Scientist: The target is a SchA/CurD-like domain-containing protein from Actinomycetes.

Its sequence is: MNARPLCGHRGGFPAVTMTGGRTVDRYAFTFPVRAGSEEVVAEILSSYAALSVCGPGRALLERTSVFMAGRVVVRVADITCPPWEAVRHLAAQPRIQALEQRLRPHLVYDRDVTDEASLRRFLATAVMRVASGNGRTGRLPRRAVLYESLPRHAGELARRLAGVTALSGGTTVFRRRDLVVHLIESDDEAPPVPLVGLVTPFATLARPMTLVTDRSVGAVA

The starting minibinder is: MRLVVTVFAAKTGKVRERNTLDINNDEDQWDNAMMTALLIDDIDWDDGEDIDFRVEPEDKGSEEGKELAKRFIVALRKELKLQQ

In silico complex, binder last:
Amino acid sequence: MNARPLCGHRGGFPAVTMTGGRTVDRYAFTFPVRAGSEEVVAEILSSYAALSVCGPGRALLERTSVFMAGRVVVRVADITCPPWEAVRHLAAQPRIQALEQRLRPHLVYDRDVTDEASLRRFLATAVMRVASGNGRTGRLPRRAVLYESLPRHAGELARRLAGVTALSGGTTVFRRRDLVVHLIESDDEAPPVPLVGLVTPFATLARPMTLVTDRSVGAVA
Amino acid sequence: MRLVVTVFAAKTGKVRERNTLDINNDEDQWDNAMMTALLIDDIDWDDGEDIDFRVEPEDKGSEEGKELAKRFIVALRKELKLQQ
């Protein structure tokens, strides 16, 4: 039986067997902001610099993108280490701590990146798993659509979105409970059109997201 | 050390998910427990369906693996409570 890559079939767990420790895993983090804070939060999040997550020769943050739809923030991160390790290294950086302090008044759920328990609670509630995807290129323009599913229909919604492979480029579907994010990576920069006809039986909301920031952290060049 | 986690409906025994986890240190344990709790929370459970799970070492004869499985169960239950 010929081996097929399963890089698009990640059910939210890190790859079970790591043979060399060079795999890039994709995660997303979602959190709400307070009403009226949308523009201020966008400004704060757009000022994040590209950062090394670990020291030289270790896991790196390859790319991070922030999207917003109303009060919903979604950060996409391409990382080469477990999420907790990446978040701890980011949280230790003074520039990140300063930006996070600016965010705190605008967050529905407070977080303090200098407090380990607070940081663990953020991860336990905010991580969106990759429900499906067809691999990562990491270099193409990104667009995203936010969907809210009917109760207990997020799995079917995600599967329907994953079937949209006729679009050129790459797609990733993230899921957290009833929130589903369809990330589209392609050369097409036109605003994304929610796939309402495809998803109507399973979704109560479909909103194109605004790209707030998109930064790549170069490991070598 | 590898553990097998099986998530199932308590009343029927129907398996909803099965995953093998690689745990080599305390950070691995926490990451895997958090991610497993997220996976369980994301399952589209039917009305009235109660969850249960089983954690076993991949090497069933390993006493070390059995002890790791016991510790992992504790870590997983803690993470499941945090998501409530």
């Amino acid at each position: 039986m010929n081996a097929r890559p399963l890089c698009g079939h990640r059910g939210g767990f890190p790859a079970v067997t790591m043979t060399g420790g060079r795999t890039v895993d994709r995660y997303a983090f979602t959190f709400p902001v307070r009403a009226g804070s949308e523009e201020v939060v966008a400004e704060i999040l757009s000022s994040y610099a590209a950062l090394s997550v670990c020291g030289p020769g270790r896991a790196l943050l390859e790319r991070t993108s922030v999207f917003m739809a109303g009060r919903v923030v979604v950060r996409v991160a391409d990382i080469t280490c477990p999420p907790w390790e990446a978040v701890r290294h980011l949280a230790a950086q003074p520039r990140i701590q300063a930006l996070e302090q600016r965010l705190r008044p605008h967050l529905v759920y407070d977080r303090d990146v200098t407090d380990e328990a607070s940081l663990r609670r953020f991860l336990a509630t905010a991580v969106m798993r990759v429900a499906s995807g067809n691999g990562r290129t990491g270099r193409l323009p990104r667009r995203a659509v936010l969907y809210e599913s009917l109760p207990r229909h997020a799995g079917e919604l995600a599967r329907r979105l994953a079937g949209v492979t006729a679009l050129s480029g790459g797609t990733t579907v993230f899921r957290r409970r009833d929130l589903v994010v369809h990330l589209i990576e392609s050369d097409d920069e036109a605003p994304p059109v929610p796939l309402v006809g495809l998803v109507t039986p399973f979704a109560t909301l479909a909103r194109p997201m605004t790209l707030v920031t998109d930064r790549s952290v170069g490991a070598v060049a | 050390m590898r553990l097998v986690v099986t998530v199932f409906a308590a009343k029927t025994g129907k398996v909803r998910e099965r995953n093998t986890l690689d745990i080599n240190n305390d950070e691995d344990q926490w990451d895997n427990a958090m991610m497993t709790a997220l996976l369980i929370d994301d399952i589209d459970w039917d009305d009235g369906e109660d969850i249960d799970f089983r954690v076993e070492p991949e090497d069933k004869g390993s006493e070390e693996g059995k002890e790791l499985a016991k510790r992992f169960i504790v870590a997983l239950r803690k993470e499941l409570k945090l998501q409530q």

Colleague: All structures and binding outcomes here are computed, with no affinity measurements behind them.

Scientist: What does W to F at position 30, in the binder's first helix, do?

Colleague: The starting design has no reliable placement on the target, so its contacts are unknown. Predicted binding is about the same, and the start remains the parent. F30 lies against target W84, R120 and L123, where a smaller aromatic ring apparently suffices.

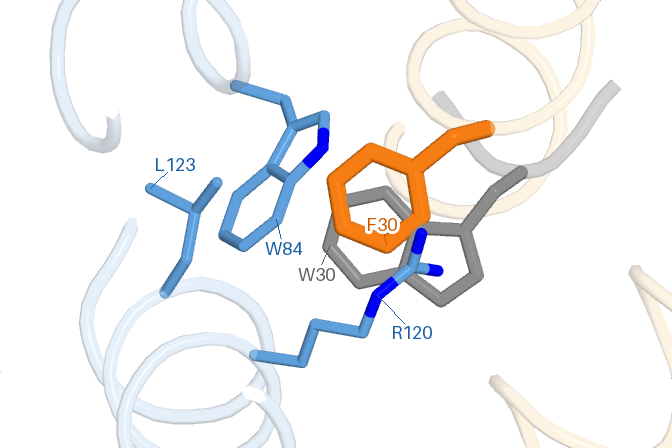
W to F at position 30, with the old side chain gray, the new one orange and target W84, R120 and L123 blue. Dashes in these pictures mark polar contacts in a single prediction; the text counts only contacts that most of the models share.

Scientist: In that helix, what about E to R at 27, L to V at 39 and D to T at 42?

Colleague: Predicted binding is weaker, and the placement stays uncertain. Removing two acids and adding arginine might suit this arginine-rich target poorly, but no substitution is isolated.

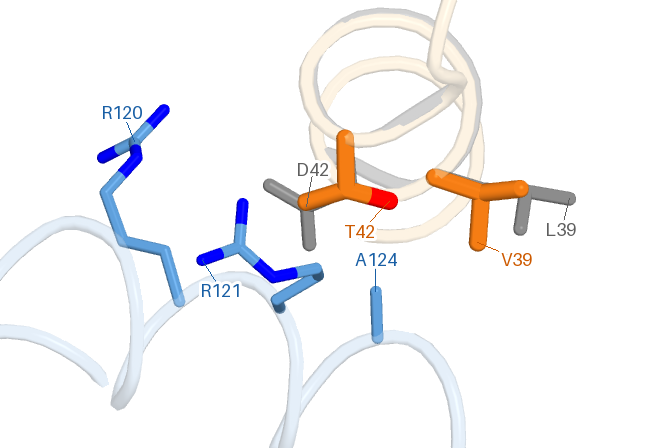
D to T at 42 and L to V at 39, with the old binder overlaid on the new pose near target R120, R121 and A124.

Scientist: And M to Y at position 35, in the same helix?

Colleague: The mutant is predicted to bind more weakly. Tyrosine is bulkier and less adaptable than methionine, though there is no dependable pose to show whether that matters.

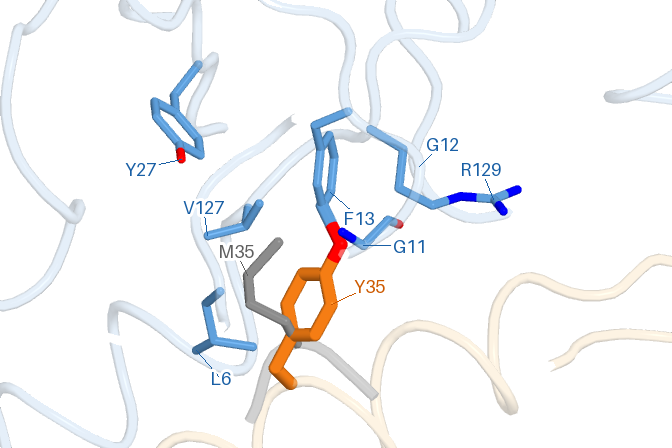
M to Y at 35, with target residues including F13, Y27, V127 and R129.

Scientist: What if position 30 goes from W to Q?

Colleague: Predicted binding weakens, again without a settled pose. Since phenylalanine is tolerated and polar glutamine is less so, this position probably prefers an aromatic or hydrophobic surface.

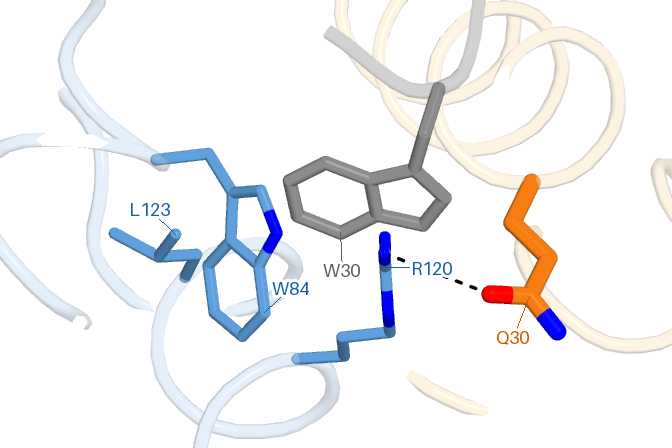
W to Q at 30, beside target W84, R120 and L123.

Scientist: How about L to F at position 39 alone?

Colleague: That gives weaker predicted binding. A rigid ring may fit less well than leucine, but there are no trustworthy contacts to confirm it.

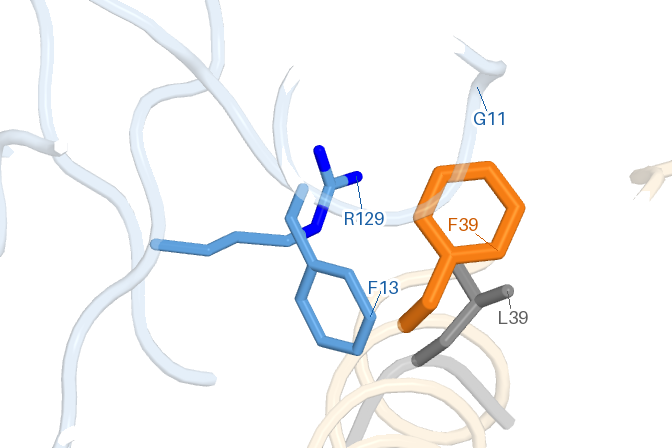
L to F at 39, near target G11, F13 and R129.

Scientist: On the binder's second strand, what does N to M at position 19 do?

Colleague: Predicted binding is essentially unchanged, so the parent keeps asparagine. M19 rests against target H9, with no evident benefit.

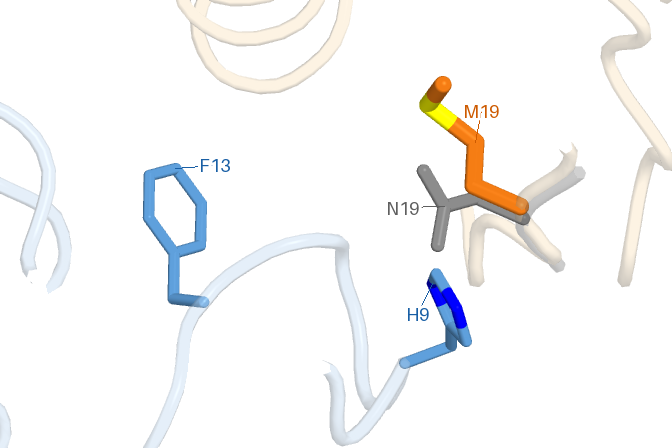
N to M at 19, with target H9 and F13.

Scientist: And R to M at position 2, on the first strand?

Colleague: Binding is predicted to be weaker. The substitution removes a positive charge, but with the pose unresolved, the cause is unclear.

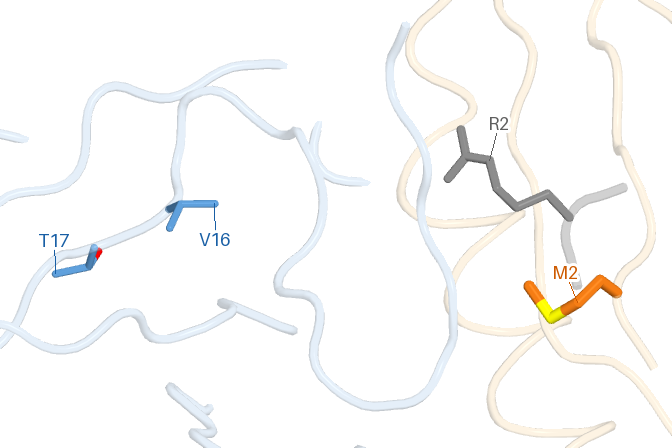
R to M at 2, with target V16 and T17.

Scientist: What happens with D to T at position 47, at the end of the first helix?

Colleague: Predicted binding is much stronger, and this mutant becomes the parent. It has a defined pose, in which T47 just grazes target R152. So slight a contact doesn't explain the gain. Removing an acid from the binder's very acidic stretch may ease internal repulsion.

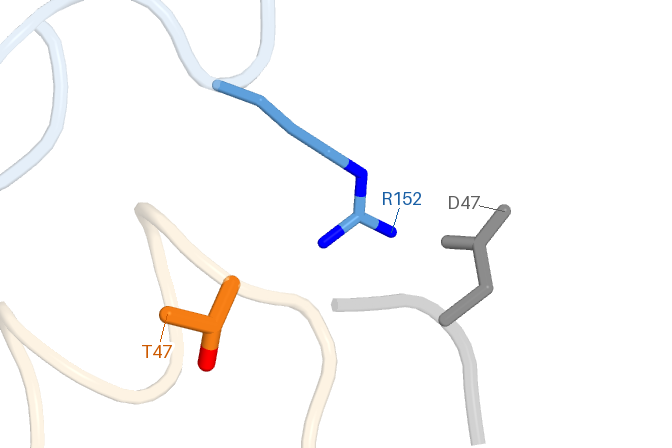
D to T at 47, with the old binder overlaid on the new pose beside target R152.

Scientist: Take L to H at 21, M to I at 35 and L to W at 38. What do the old residues touch?

Colleague: On the strand, L21 brushes target H9. In the helix, M35 meets target V127, and L38 meets V127, R129 and R176. Predicted binding is far weaker, and the defined pose is lost. Tryptophan could crowd the interface, and beta-branched isoleucine may fit poorly, but the effects can't be separated.

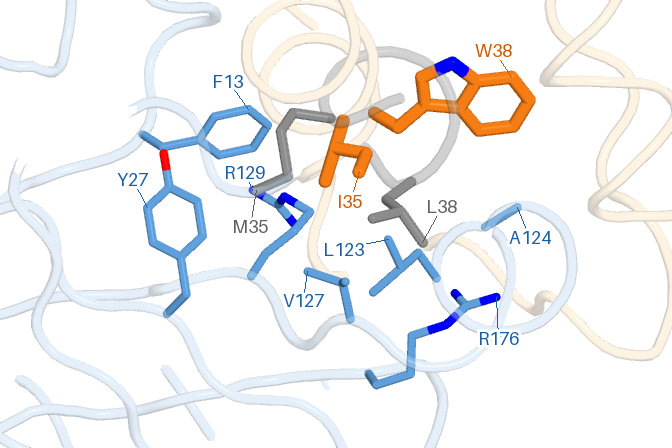
M to I at 35 and L to W at 38, overlaid on the parent's pose near target Y27, V127, R129 and R176.

Scientist: Binder D31, in the helix, sits against target P82 and P83. What about D to W there?

Colleague: Predicted binding is stronger, making this the new parent. W31 nestles against target Y27, F29 and P83, a ring-rich patch that probably suits tryptophan better than a charged group. The binder also shifts: its E27 leaves the like-charged target E85 and meets W84, while its M34 and L38 reach target A124 and M128, respectively. The gain comes despite binder D41 and D42 losing salt bridges to target R176.

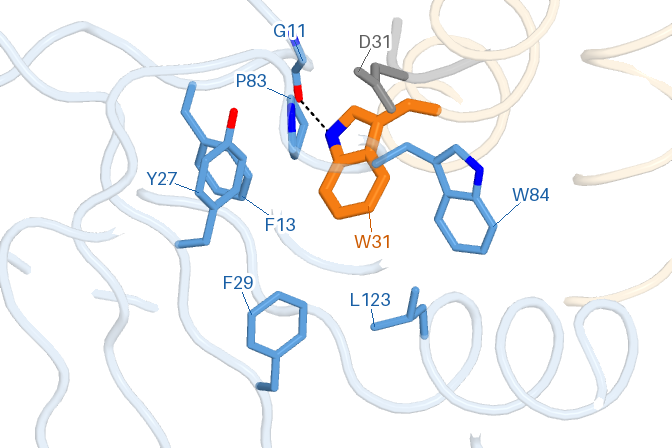
D to W at 31, with target residues including Y27, F29, P83 and W84.

Scientist: Binder G48, in a loop, is only just in contact with target R152. What does G to E do?

Colleague: Predicted binding holds level, and glycine stays. E48 lies against target R152, and the backbone of binder D42 gains a hydrogen bond to target R175. Added contacts evidently need not add up to an advantage.

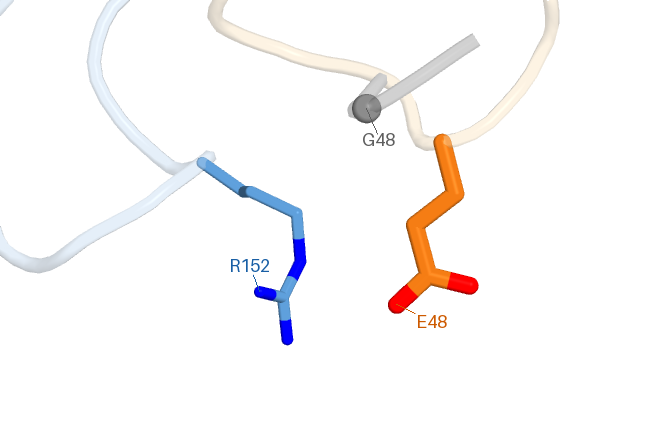
G to E at 48, beside target R152.

Scientist: How about R to Y at 18, N to W at 32 and L to V at 38?

Colleague: In the parent, strand residue R18 has no persistent partner, helix residue N32 grazes target G11, and L38 contacts target V127, M128, R129 and R176. The mutant has stronger predicted binding, so all three substitutions carry forward.

Y18 skims target H9 and G11, W32 presses against target R10 and F13, and V38 gives up only M128. Binder N19 also gains contact with R10 and F13, and binder E17 hydrogen-bonds to the target's G12 backbone. A better hold on this N-terminal loop plausibly helps, though no single substitution can take the credit.

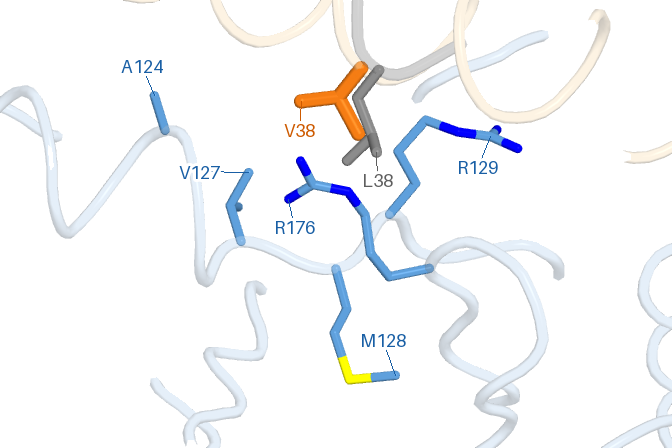
L to V at 38, with target A124, V127, M128, R129 and R176.

Scientist: What about N to G at 19, T to Q at 20 and M to F at 34?

Colleague: Besides touching target R10 and F13, N19 hydrogen-bonds to the backbone of G11 and G12. T20 touches target G8 and pairs backbones with H9, while M34 meets target A124. Predicted binding comes out weaker. G19 and Q20 merely brush target F13 and P14, respectively, although F34 spreads over target L123, A124 and V127. The strand's lost hydrogen bonds probably outweigh the added packing.

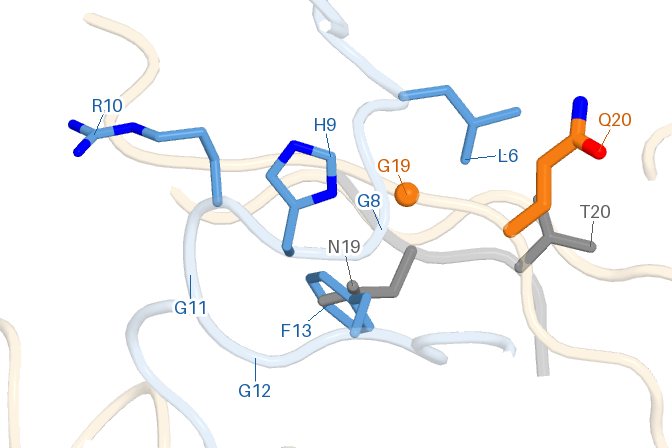
N to G at 19 and T to Q at 20, with target L6 and G8 through F13.

Scientist: Binder L21 now lies against target R10 and F13. What does L to W do?

Colleague: There is little change in predicted binding, so the parent stands. W21 only skims target G12 and F13, and binder T20 loses its backbone bond to target H9. A new salt bridge from binder E17 to target R129 may help compensate.

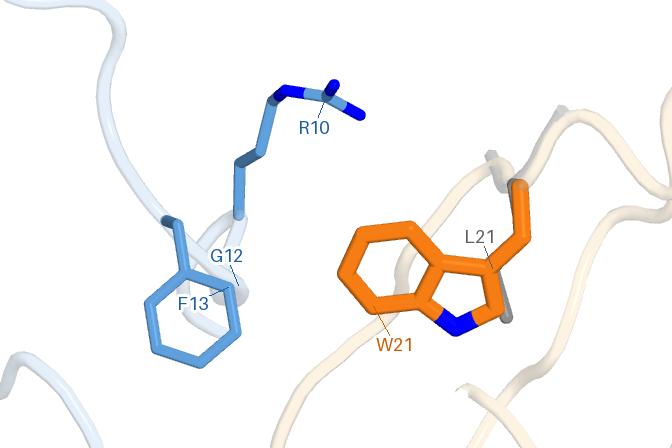
L to W at 21, near target R10, G12 and F13.

Scientist: And L to Y, replacing that same leucine?

Colleague: Predicted binding is again comparable, and leucine stays. Y21 rests on target G11. Binder N19 loses its hydrogen bond to that glycine, while binder E17 again pairs with target R129. The loop seems able to trade one set of contacts for another.

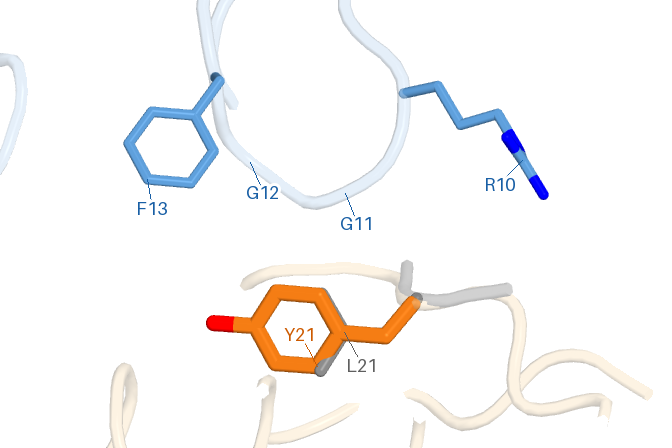
L to Y at 21, near target R10, G11, G12 and F13.

Scientist: What about N to H at 19, L to I at 39 and E to L at 58?

Colleague: N19 holds the target loop from R10 to F13, L39 contacts target F13 and R129, and the binder's loop residue E58 grazes target C7. Predicted binding is much weaker. The pose shifts, leaving H19 against only target G11, I39 against only R129, and L58 without a lasting partner. Binder E17 and T20 also lose their hydrogen bonds to the loop. Loosening that loop is the likely cost, though the substitutions aren't separated.

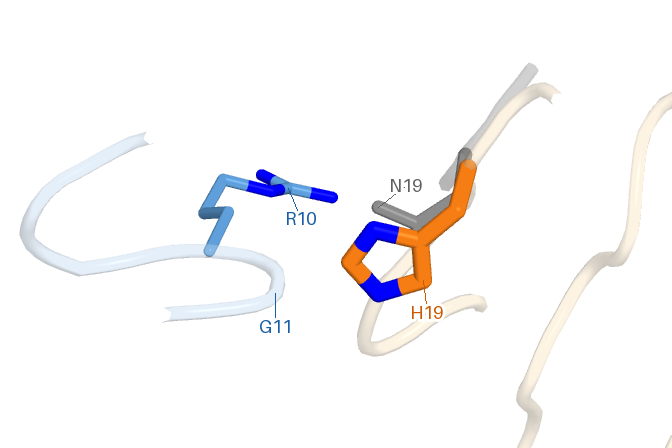
N to H at 19, with the old binder overlaid on the new pose near target R10 and G11.

Scientist: Which design ranks highest overall?

Colleague: The one with D to T at 47, D to W at 31, R to Y at 18, N to W at 32 and L to V at 38. Its predicted binding is far stronger than the start's, and its interface is modelled with confidence.

Its sequence is: MRLVVTVFAAKTGKVREYNTLDINNDEDQWWWAMMTAVLIDDIDWDTGEDIDFRVEPEDKGSEEGKELAKRFIVALRKELKLQQ

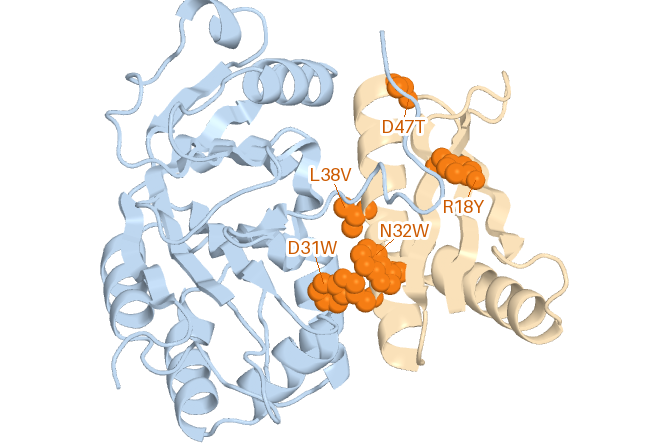
The whole final complex, with the target pale blue, the binder pale orange and side chains that differ from the start as orange spheres.

Scientist: So what does this target want from a binder?

Colleague: The predictions favor a helix with a hydrophobic face: an aromatic at 30 against target W84, R120 and L123, and tryptophan at 31 against target Y27, F29 and P83. Methionine at 35 and leucine at 39 together cover target F13, V127 and R129. Tryptophan at 32 and valine at 38 fit too, though they are supported only jointly with tyrosine at 18.

Further along, aspartates at 41, 42 and 46 form salt bridges with the target's cluster of R129, R175 and R177, yet position 47 prefers threonine to another acid. On the strand, binder E17, N19 and T20 hydrogen-bond to the backbone of the target's N-terminal loop, while position 21 accepts leucine or a large aromatic.

The predictions disfavor methionine at 2, glutamine at 30, tyrosine at 35 and phenylalanine at 39. More tentatively, since the evidence comes from combined substitutions, they argue against great bulk at 38 and against replacing N19 once it holds the loop.